# Mutating a nanobody against an acylphosphatase

The target was an acylphosphatase from Actinomycetota, a small enzyme of a family that hydrolyses acyl phosphates.

Target sequence: MTGPGPRRDEARLSAWVHGHVQGVGFRWWTRARALELGLTGFASNRPDGRVHVVAQGSREACEKLLELLRSGETPGSVDKVIADWAEPDATMTGFSER

Starting binder, a 118-residue nanobody: EVQLVESGGGLVQPGGSLRLSCAASGYTVGTGYMGWYRQAPGKGREFVAAIDWSGYTKYADSVKGRFTISRDNSKNTVYLQMNSLRAEDTAVYYCAAFRRGSTKSFYWGQGTQVTVSS

Computed backbone of the complex, before any changes:
């Protein structure tokens, strides 16, 4: 690190994934892609059939994950992804399936 | 061209065991993500098990404790050891793979039939 130190360029993505996305390996796939991108967070099955994906890291990496979620190349089938952005949570570590 | 060829399926009684193999060509086992899916008649394809390049494994809840995924990189092959088989495990089992860092879809094998019947 040089000069004034690294900028805080972290972002927090909160994505609600709609479709046939439970029971098809979607959370596992999401974890795999997130770890490749250096992201922390989780993917959680919701009782209503959605998957909630929370990812934290560089804005660029979060945007790449969101692109992958919308890519048509996921397990199952994604109908739509509702994404919101928020301030990072410094306590988040790893990427888990919930 | 990636080819995944499954073998080891067959007819087995409840409580029995089978070992499925997936031989890969055009894809190097251990460098990406590989797994097993299954499809029973009239149902969608469901996730069974996966292993990634680091050796991390994931199992569907319905098979945890009974099935084990493994790989042999020197034989470029992935395995599914299936123990304590039940009628609901009856399905065509498909080997699947996708490359690390790729945005492209899964590669799929042709499938091998597993039938669990008394």
């Amino acid at each position: 690190m040089t000069g004034p130190g690294p900028r805080r360029d972290e972002a927090r993505l909160s994505a609600w994934v709609h479709g046939h996305v439970q029971g098809v390996g979607f959370r596992w796939w999401t974890r795999a892609r997130a770890l490749e991108l250096g992201l922390t967070g989780f993917a959680s099955n919701r009782p209503d059939g959605r998957v909630h994906v929370v990812a934290q890291g560089s804005r660029e990496a979060c945007e790449k994950l969101l692109e992958l979620l919308r890519s048509g190349e996921t397990p199952g089938s994604v109908d739509k992804v509702i994404a919101d952005w928020a301030e990072p949570d410094a306590t988040m570590t790893g990427f888990s399936e919930r | 061209e990636v080819q995944l060829v499954e073998s080891g399926g067959g007819l087995v009684q409840p409580g029995g065991s089978l070992r499925l193999s997936c031989a890969a060509s055009g894809y190097t086992v251990g460098t990406g993500y590989m797994g097993w899916y299954r499809q029973a008649p009239g149902k969608g394809r469901e996730f069974v098990a996966a292993i990634d390049w680091s050796g991390y494994t994931k199992y569907a809840d319905s098979v945890k404790g009974r099935f084990t995924i493994s790989r042999d990189n020197s034989k470029n092959t992935v395995y599914l050891q299936m123990n304590s088989l039940r009628a609901e495990d009856t399905a065509v089992y498909y080997c699947a793979a996708f490359r690390r860092g790729s945005t492209k879809s899964f590669y799929w094998g042709q499938g091998t039939q597993v039938t669990v019947s008394s």

The site centred on a helical stretch of the target bearing Trp28, Trp29, Arg31, Ala32, Arg33 and Glu36. Around it lay the Gly23–Gly25 loop, helical Leu68, loop residues Glu73 and Pro75, and Glu97 on a strand. All structures here were computer models, and binding effects were predicted from them rather than measured. Numbering runs sequentially along each chain, not by an antibody scheme.

At the start, the nanobody's framework met the glycine-bearing loop, while all three CDRs reached the helix. Each mutant was built on the best design so far, called the parent.

## T57I

Binder Thr57, in CDR2, had no steady contact with the target. The verdict on T57I was that predicted binding was far better, and it became the parent. Ile57 made no lasting contact either, so the contacts did not explain the gain.

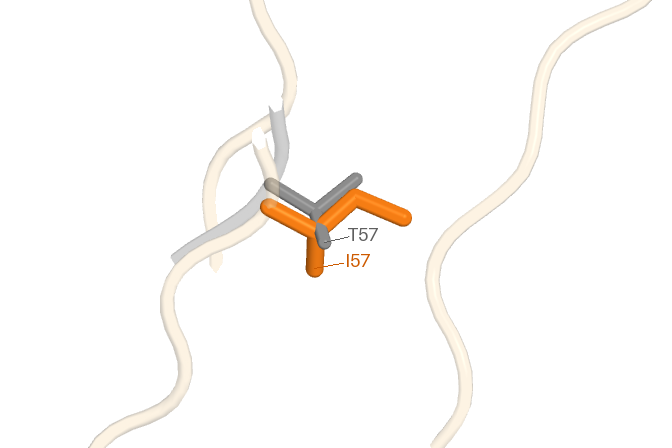
T57I, with the old side chain gray and the new one orange; target residues, blue in close-ups, are too distant to appear here. Here and below, any dashes link polar atoms that lie close in one sampled model; some don't hold up in repeat predictions, and the text doesn't count them.

## G101F and T103S

In CDR3, Gly101 hydrogen-bonded through its backbone to target Glu36, and Thr103 rested against target Leu68. With both mutations made, predicted binding improved, and the pair was carried forward. Phe101 kept the backbone bond and added packing against Glu36, while Ser103 only grazed target Arg33, Leu68 and Glu73. The added packing may have outweighed the loss, though neither mutation was tested alone.

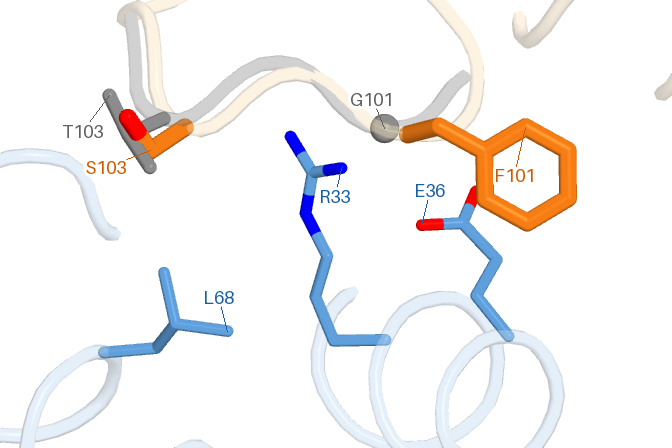
G101F and T103S beside target Arg33, Glu36 and Leu68.

## R100P and F101S

Binder Arg100 only brushed target Glu36, which Phe101 both bonded to and lay against. Making these mutations sent predicted binding sharply down, and the parent stayed. The mutant could not be placed confidently on the target. Proline may have distorted CDR3 just as serine removed the ring's packing.

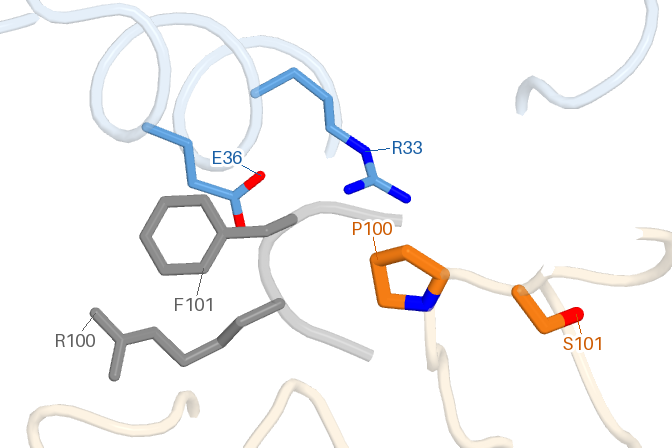
R100P and F101S laid onto the parent's pose, with target Arg33 and Glu36.

## F98I and S103H

Binder Phe98, in CDR3, sat against target Trp28, Trp29, Ala32 and Arg33, whereas Ser103 was peripheral. As for binding, the mutant was predicted to hold on much more loosely. No reliable pose emerged. Branched isoleucine plausibly could not cover the surface that a flat ring had, but the histidine may also have contributed.

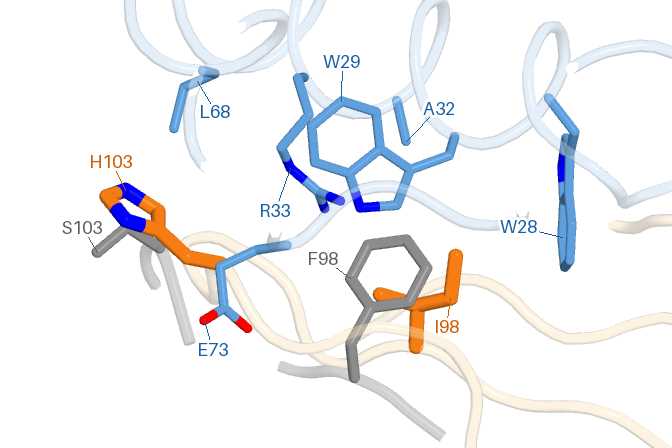
F98I and S103H with target Trp28, Trp29, Ala32, Arg33, Leu68 and Glu73.

## M34V and R100Y

Binder Met34, in CDR1, lightly touched target Trp28, as Arg100 did target Glu36. Compared with the parent, this mutant showed a large loss of predicted affinity. Its placement was uncertain, and such faint original contacts offered little explanation. Position 34 usually faces a nanobody's core, so the effect may have been indirect.

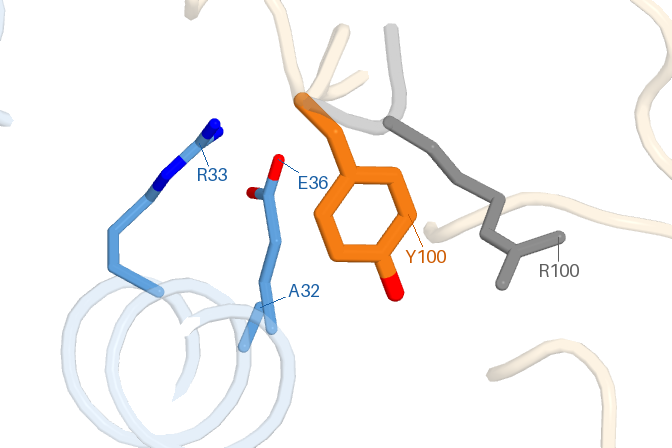
R100Y near target Ala32, Arg33 and Glu36.

## D52E and K58S

In CDR2, Asp52 scarcely reached target Arg31. Lys58 packed against target Trp28 and Glu97 and formed a salt bridge with the latter, but sat near the like charge of target Arg27. Here the prediction was better binding, and the mutant became the parent.

Glu52 formed a salt bridge with Arg31 and a hydrogen bond to Trp28. Ser58 still lay against Trp28 and now hydrogen-bonded to Glu97. Glutamate's extra reach and relief of the repulsion could both have helped, apparently enough to offset packing lost between binder Tyr56 and target Trp28, and between binder Ser105 and target Glu73.

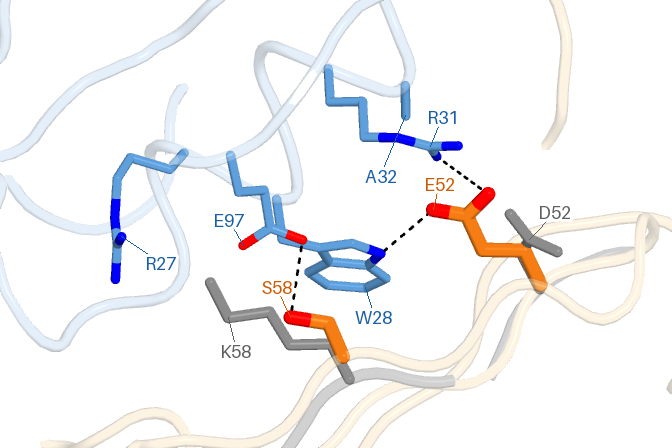
D52E and K58S with target Arg27, Trp28, Arg31, Ala32 and Glu97.

## R100T and S103A

Binder Arg100 now skimmed target Arg33 and Glu36, and Ser103 skimmed target Arg33, Leu68 and Glu73. With these replacements, binding was expected to be badly compromised. Thr100 and Ala103 made only faint contacts, and binder Ser105 lost both its hydrogen bonds to Glu73. That suggested the old residues had helped position the loop.

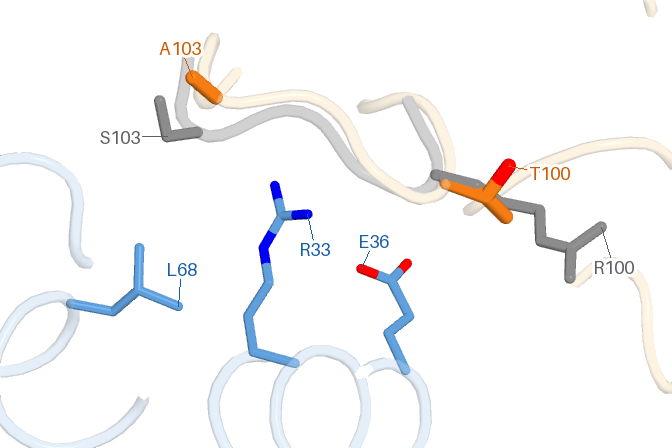
R100T and S103A near target Arg33, Glu36 and Leu68.

## Y33F and Y56F

Binder Tyr33, in CDR1, covered target Trp28, Ala32 and Glu36 and hydrogen-bonded to that glutamate. Tyr56, in CDR2, leaned on target Arg31 and bonded to target Glu97. Removing both hydroxyls made predicted binding fall steeply, leaving no trustworthy pose. One or both bonds to the glutamates probably mattered.

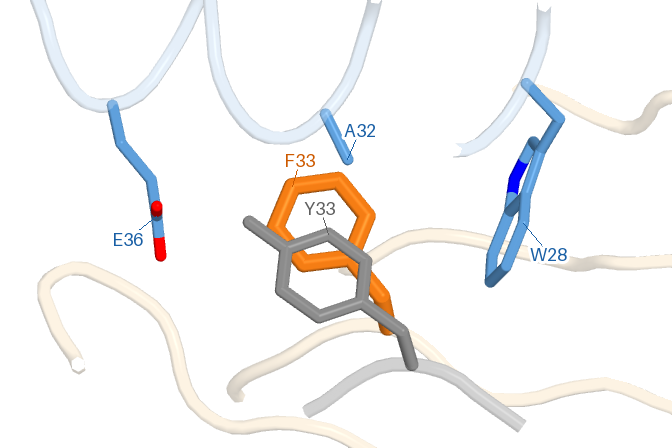
Y33F with target Trp28, Ala32 and Glu36.

## R99K and S103R

Binder Arg99 made a backbone hydrogen bond to target Arg33, while Ser103 remained at the fringe of the site. This pair was predicted to bind about as well as the parent, which was retained. Lys99 lost the bond and only brushed target Arg33 and Glu36, but Arg103 found a salt bridge with target Glu67. The two effects may have cancelled.

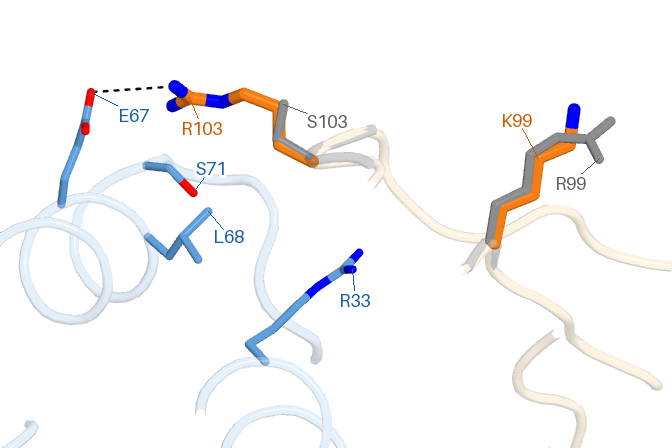
R99K and S103R with target Arg33, Glu67, Leu68 and Ser71.

## F106L

Binder Phe106, in CDR3, nestled against target Trp28, Trp29 and Pro75. Relative to the parent, F106L showed a large drop in computed affinity. Leu106 barely reached Trp29 and Pro75. Because this mutation stood alone, the loss was its own: hydrophobicity was apparently insufficient without the broad ring, which suits tryptophan and proline surfaces.

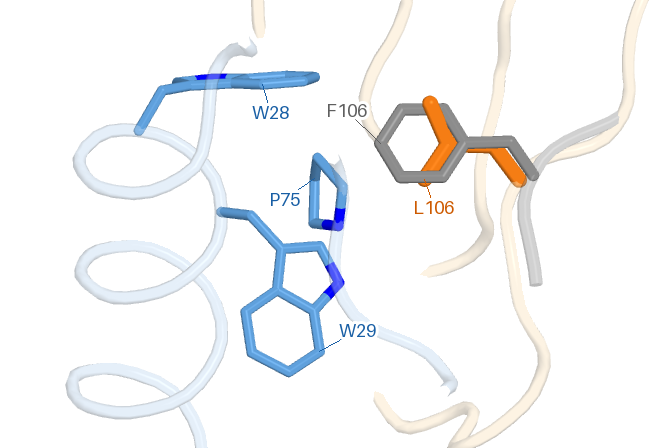
F106L beside target Trp28, Trp29 and Pro75.

## Y33F and F106L

Binder Tyr33 lay on the helix and bonded to target Glu36, and Phe106 covered the target's Trp28, Trp29 and Pro75. The upshot was far worse predicted binding. Phe33 kept its packing against target Trp28 and Ala32 but lost Glu36, Leu106 had no steady contact, and binder Glu52 lost its bond to Trp28. Since F106L was damaging alone, the share due to Y33F was unclear.

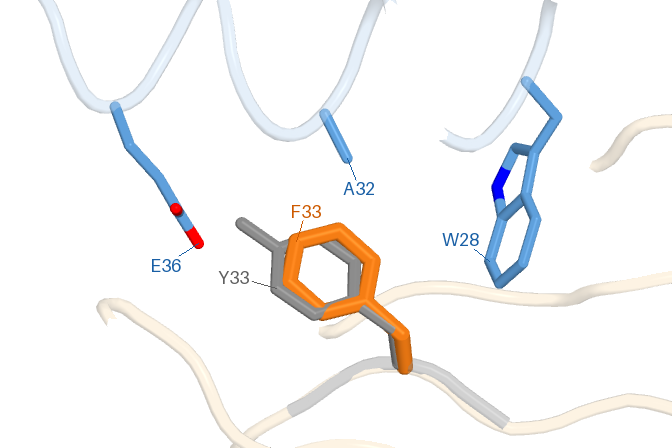
Y33F near target Trp28, Ala32 and Glu36.

## F98V and S102E

Binder Phe98 spanned the target helix from Trp28 to Arg33, and Ser102 made a backbone bond to Arg33. With both replaced, modelled binding was severely impaired. Val98 and Glu102 merely grazed Arg33, so the new charge gained no salt bridge. Binder Glu52 and Ser105 also lost their hydrogen bonds to target Trp28 and Glu73, respectively, suggesting a wider loosening.

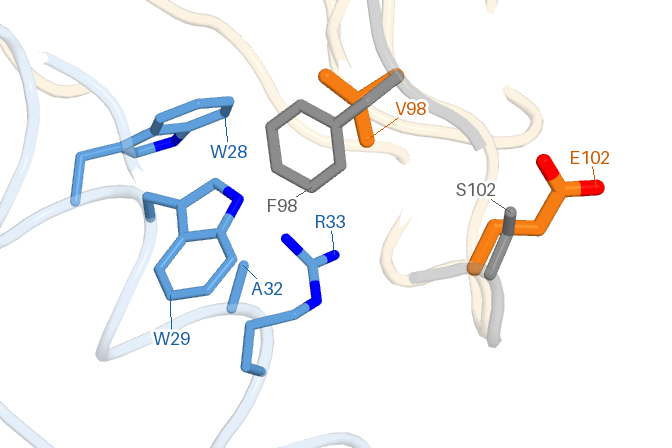
F98V and S102E with target Trp28, Trp29, Ala32 and Arg33.

## Y56W and S103M

Binder Tyr56 contacted target Arg31 and Glu97, while Ser103 hardly touched target Leu68. Enlarging both drove predicted binding far down. Trp56 still lay against Arg31 but lacked the Glu97 hydrogen bond, and binder Phe98 lost its packing against target Ala32. New packing by Met103 against Leu68, and by binder Glu52 against target Trp28, evidently did not compensate.

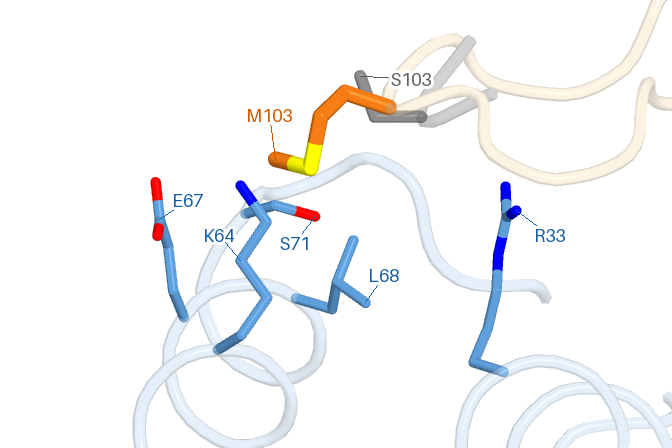
S103M among target Arg33, Lys64, Glu67, Leu68 and Ser71.

## Y56K and K104D

Binder Tyr56 rested on target Arg31 and bonded to Glu97, while Lys104, in CDR3, brushed target Arg33 and Glu73. For this pair, the prediction was much looser binding, with no dependable pose. Lys56 would have replaced the ring with a positive charge near Arg31, a plausible penalty, though the charge reversal at 104 could not be excluded.

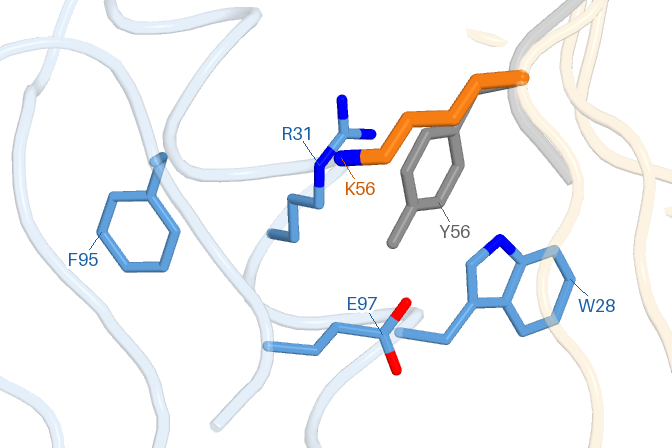
Y56K laid onto the parent's pose, with target Trp28, Arg31, Phe95 and Glu97.

## R99G and F101S

Binder Arg99 and Phe101 made backbone bonds to target Arg33 and Glu36, respectively, with the ring adding packing. Against the parent, the mutant showed a large loss of expected affinity. Gly99 and Ser101 only skimmed those residues, and binder Ser105 lost both bonds to target Glu73. Even backbone bonds seemed to depend on side chains holding CDR3 in shape.

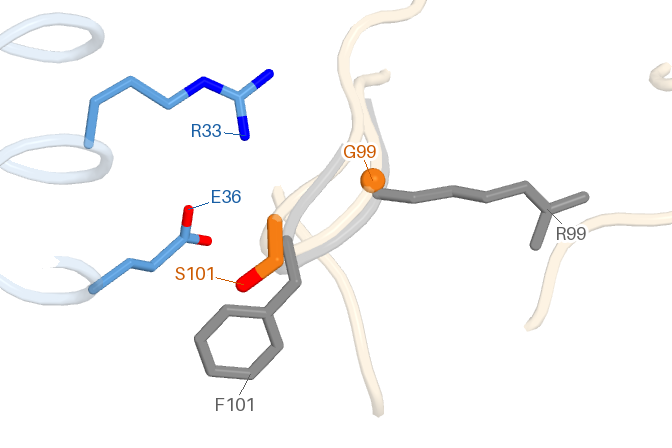
R99G and F101S beside target Arg33 and Glu36.

## Y33A and F98A

Binder Tyr33 and Phe98 together covered target Trp28, Trp29, Ala32, Arg33 and Glu36. The double alanine mutant was predicted to bind far worse. It had no convincing placement, probably because two methyl groups could not replace so much packing surface.

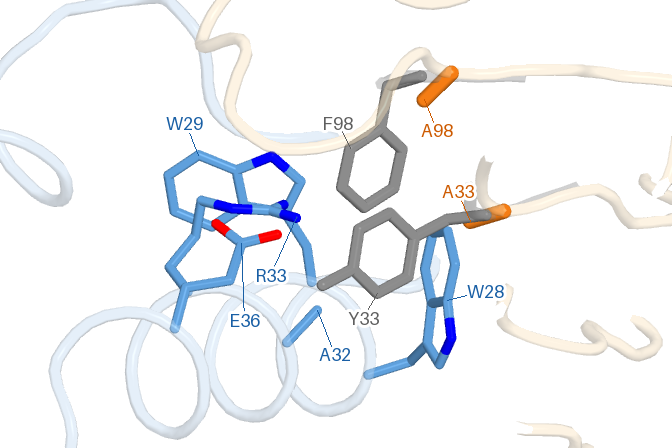
Y33A and F98A with target Trp28, Trp29, Ala32, Arg33 and Glu36.

## Y33W and S103T

Binder Tyr33 bonded to target Glu36, and Ser103, here returned to threonine, grazed target Leu68. With these mutations, predicted binding suffered greatly. Thr103 regained its packing against Leu68, and Trp33 kept target Trp28 and Ala32 but lost Glu36. Binder Glu52 also lost its bond to Trp28, and Phe98 its packing against Ala32. The bulkier indole may have displaced its neighbours.

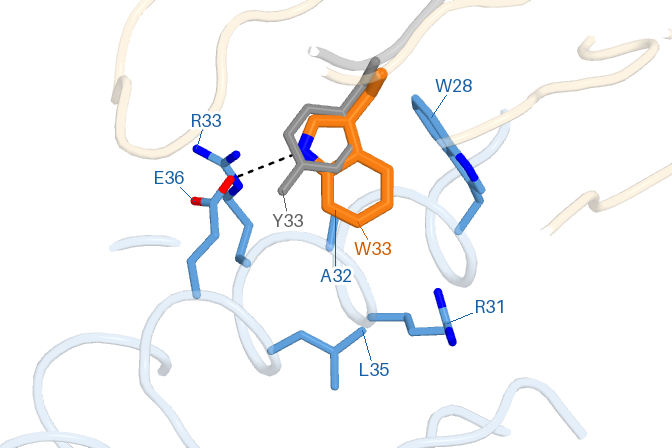
Y33W among target Trp28, Arg31, Ala32, Arg33, Leu35 and Glu36.

## Y56K and F98G

Binder Tyr56 engaged target Arg31 and Glu97, and Phe98 lay across the target helix. Making both mutations lowered predicted binding drastically. No pose could be assigned with confidence. The loss of either ring might have been responsible, consistent with the other mutants at these positions.

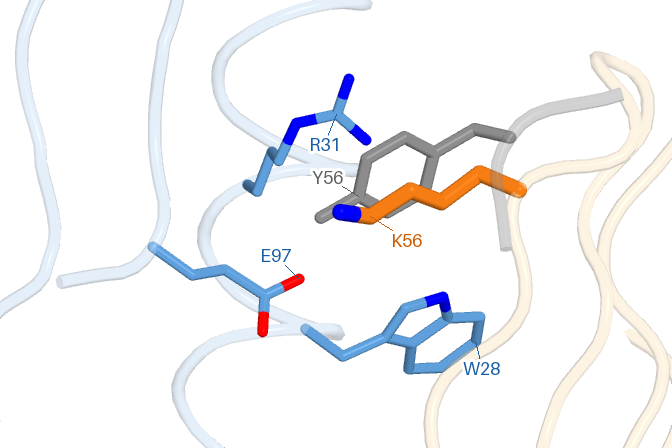
Y56K near target Trp28, Arg31 and Glu97.

## The resulting design and what the target wanted

The best design carried D52E, T57I, K58S, G101F and T103S. It was predicted to bind far better than the starting nanobody, with a confidently modelled interface.

Final sequence: EVQLVESGGGLVQPGGSLRLSCAASGYTVGTGYMGWYRQAPGKGREFVAAIEWSGYISYADSVKGRFTISRDNSKNTVYLQMNSLRAEDTAVYYCAAFRRFSSKSFYWGQGTQVTVSS

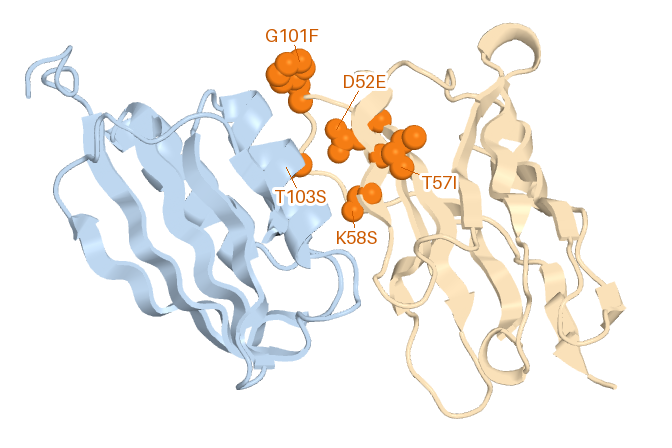
The whole final complex, with the target pale blue, the binder pale orange and the side chains that differ from the start as orange spheres.

The predictions favored aromatic cover over the target helix: binder Tyr33 across Trp28, Ala32 and Glu36, Phe98 across Trp28, Trp29, Ala32 and Arg33, and Phe106 against both tryptophans and Pro75. Only Phe106 was tested alone. Binder Tyr37 and Phe47 held the target's Gly23–Gly25 loop and Ala50 touched Trp28, but none of these was varied.

Around that core, the predictions favored matched polar partners: hydroxyls on binder Tyr33 for target Glu36 and on Tyr56 and Ser58 for target Glu97, with Glu52 reaching target Arg31. They also preferred Ile57, for no visible reason, and a CDR3 carrying Phe101 that kept its hydrogen bonds to target Arg33, Glu36 and Glu73.

The changes to avoid, judged mostly from paired mutations, were shrinking the binder's interface rings, replacing Tyr33 or Tyr56 even with other aromatics, and disturbing apparent loop supports such as Arg100. In these models, extra packing against target Leu68 did not rescue a mutant that had lost a tyrosine's hydrogen bond.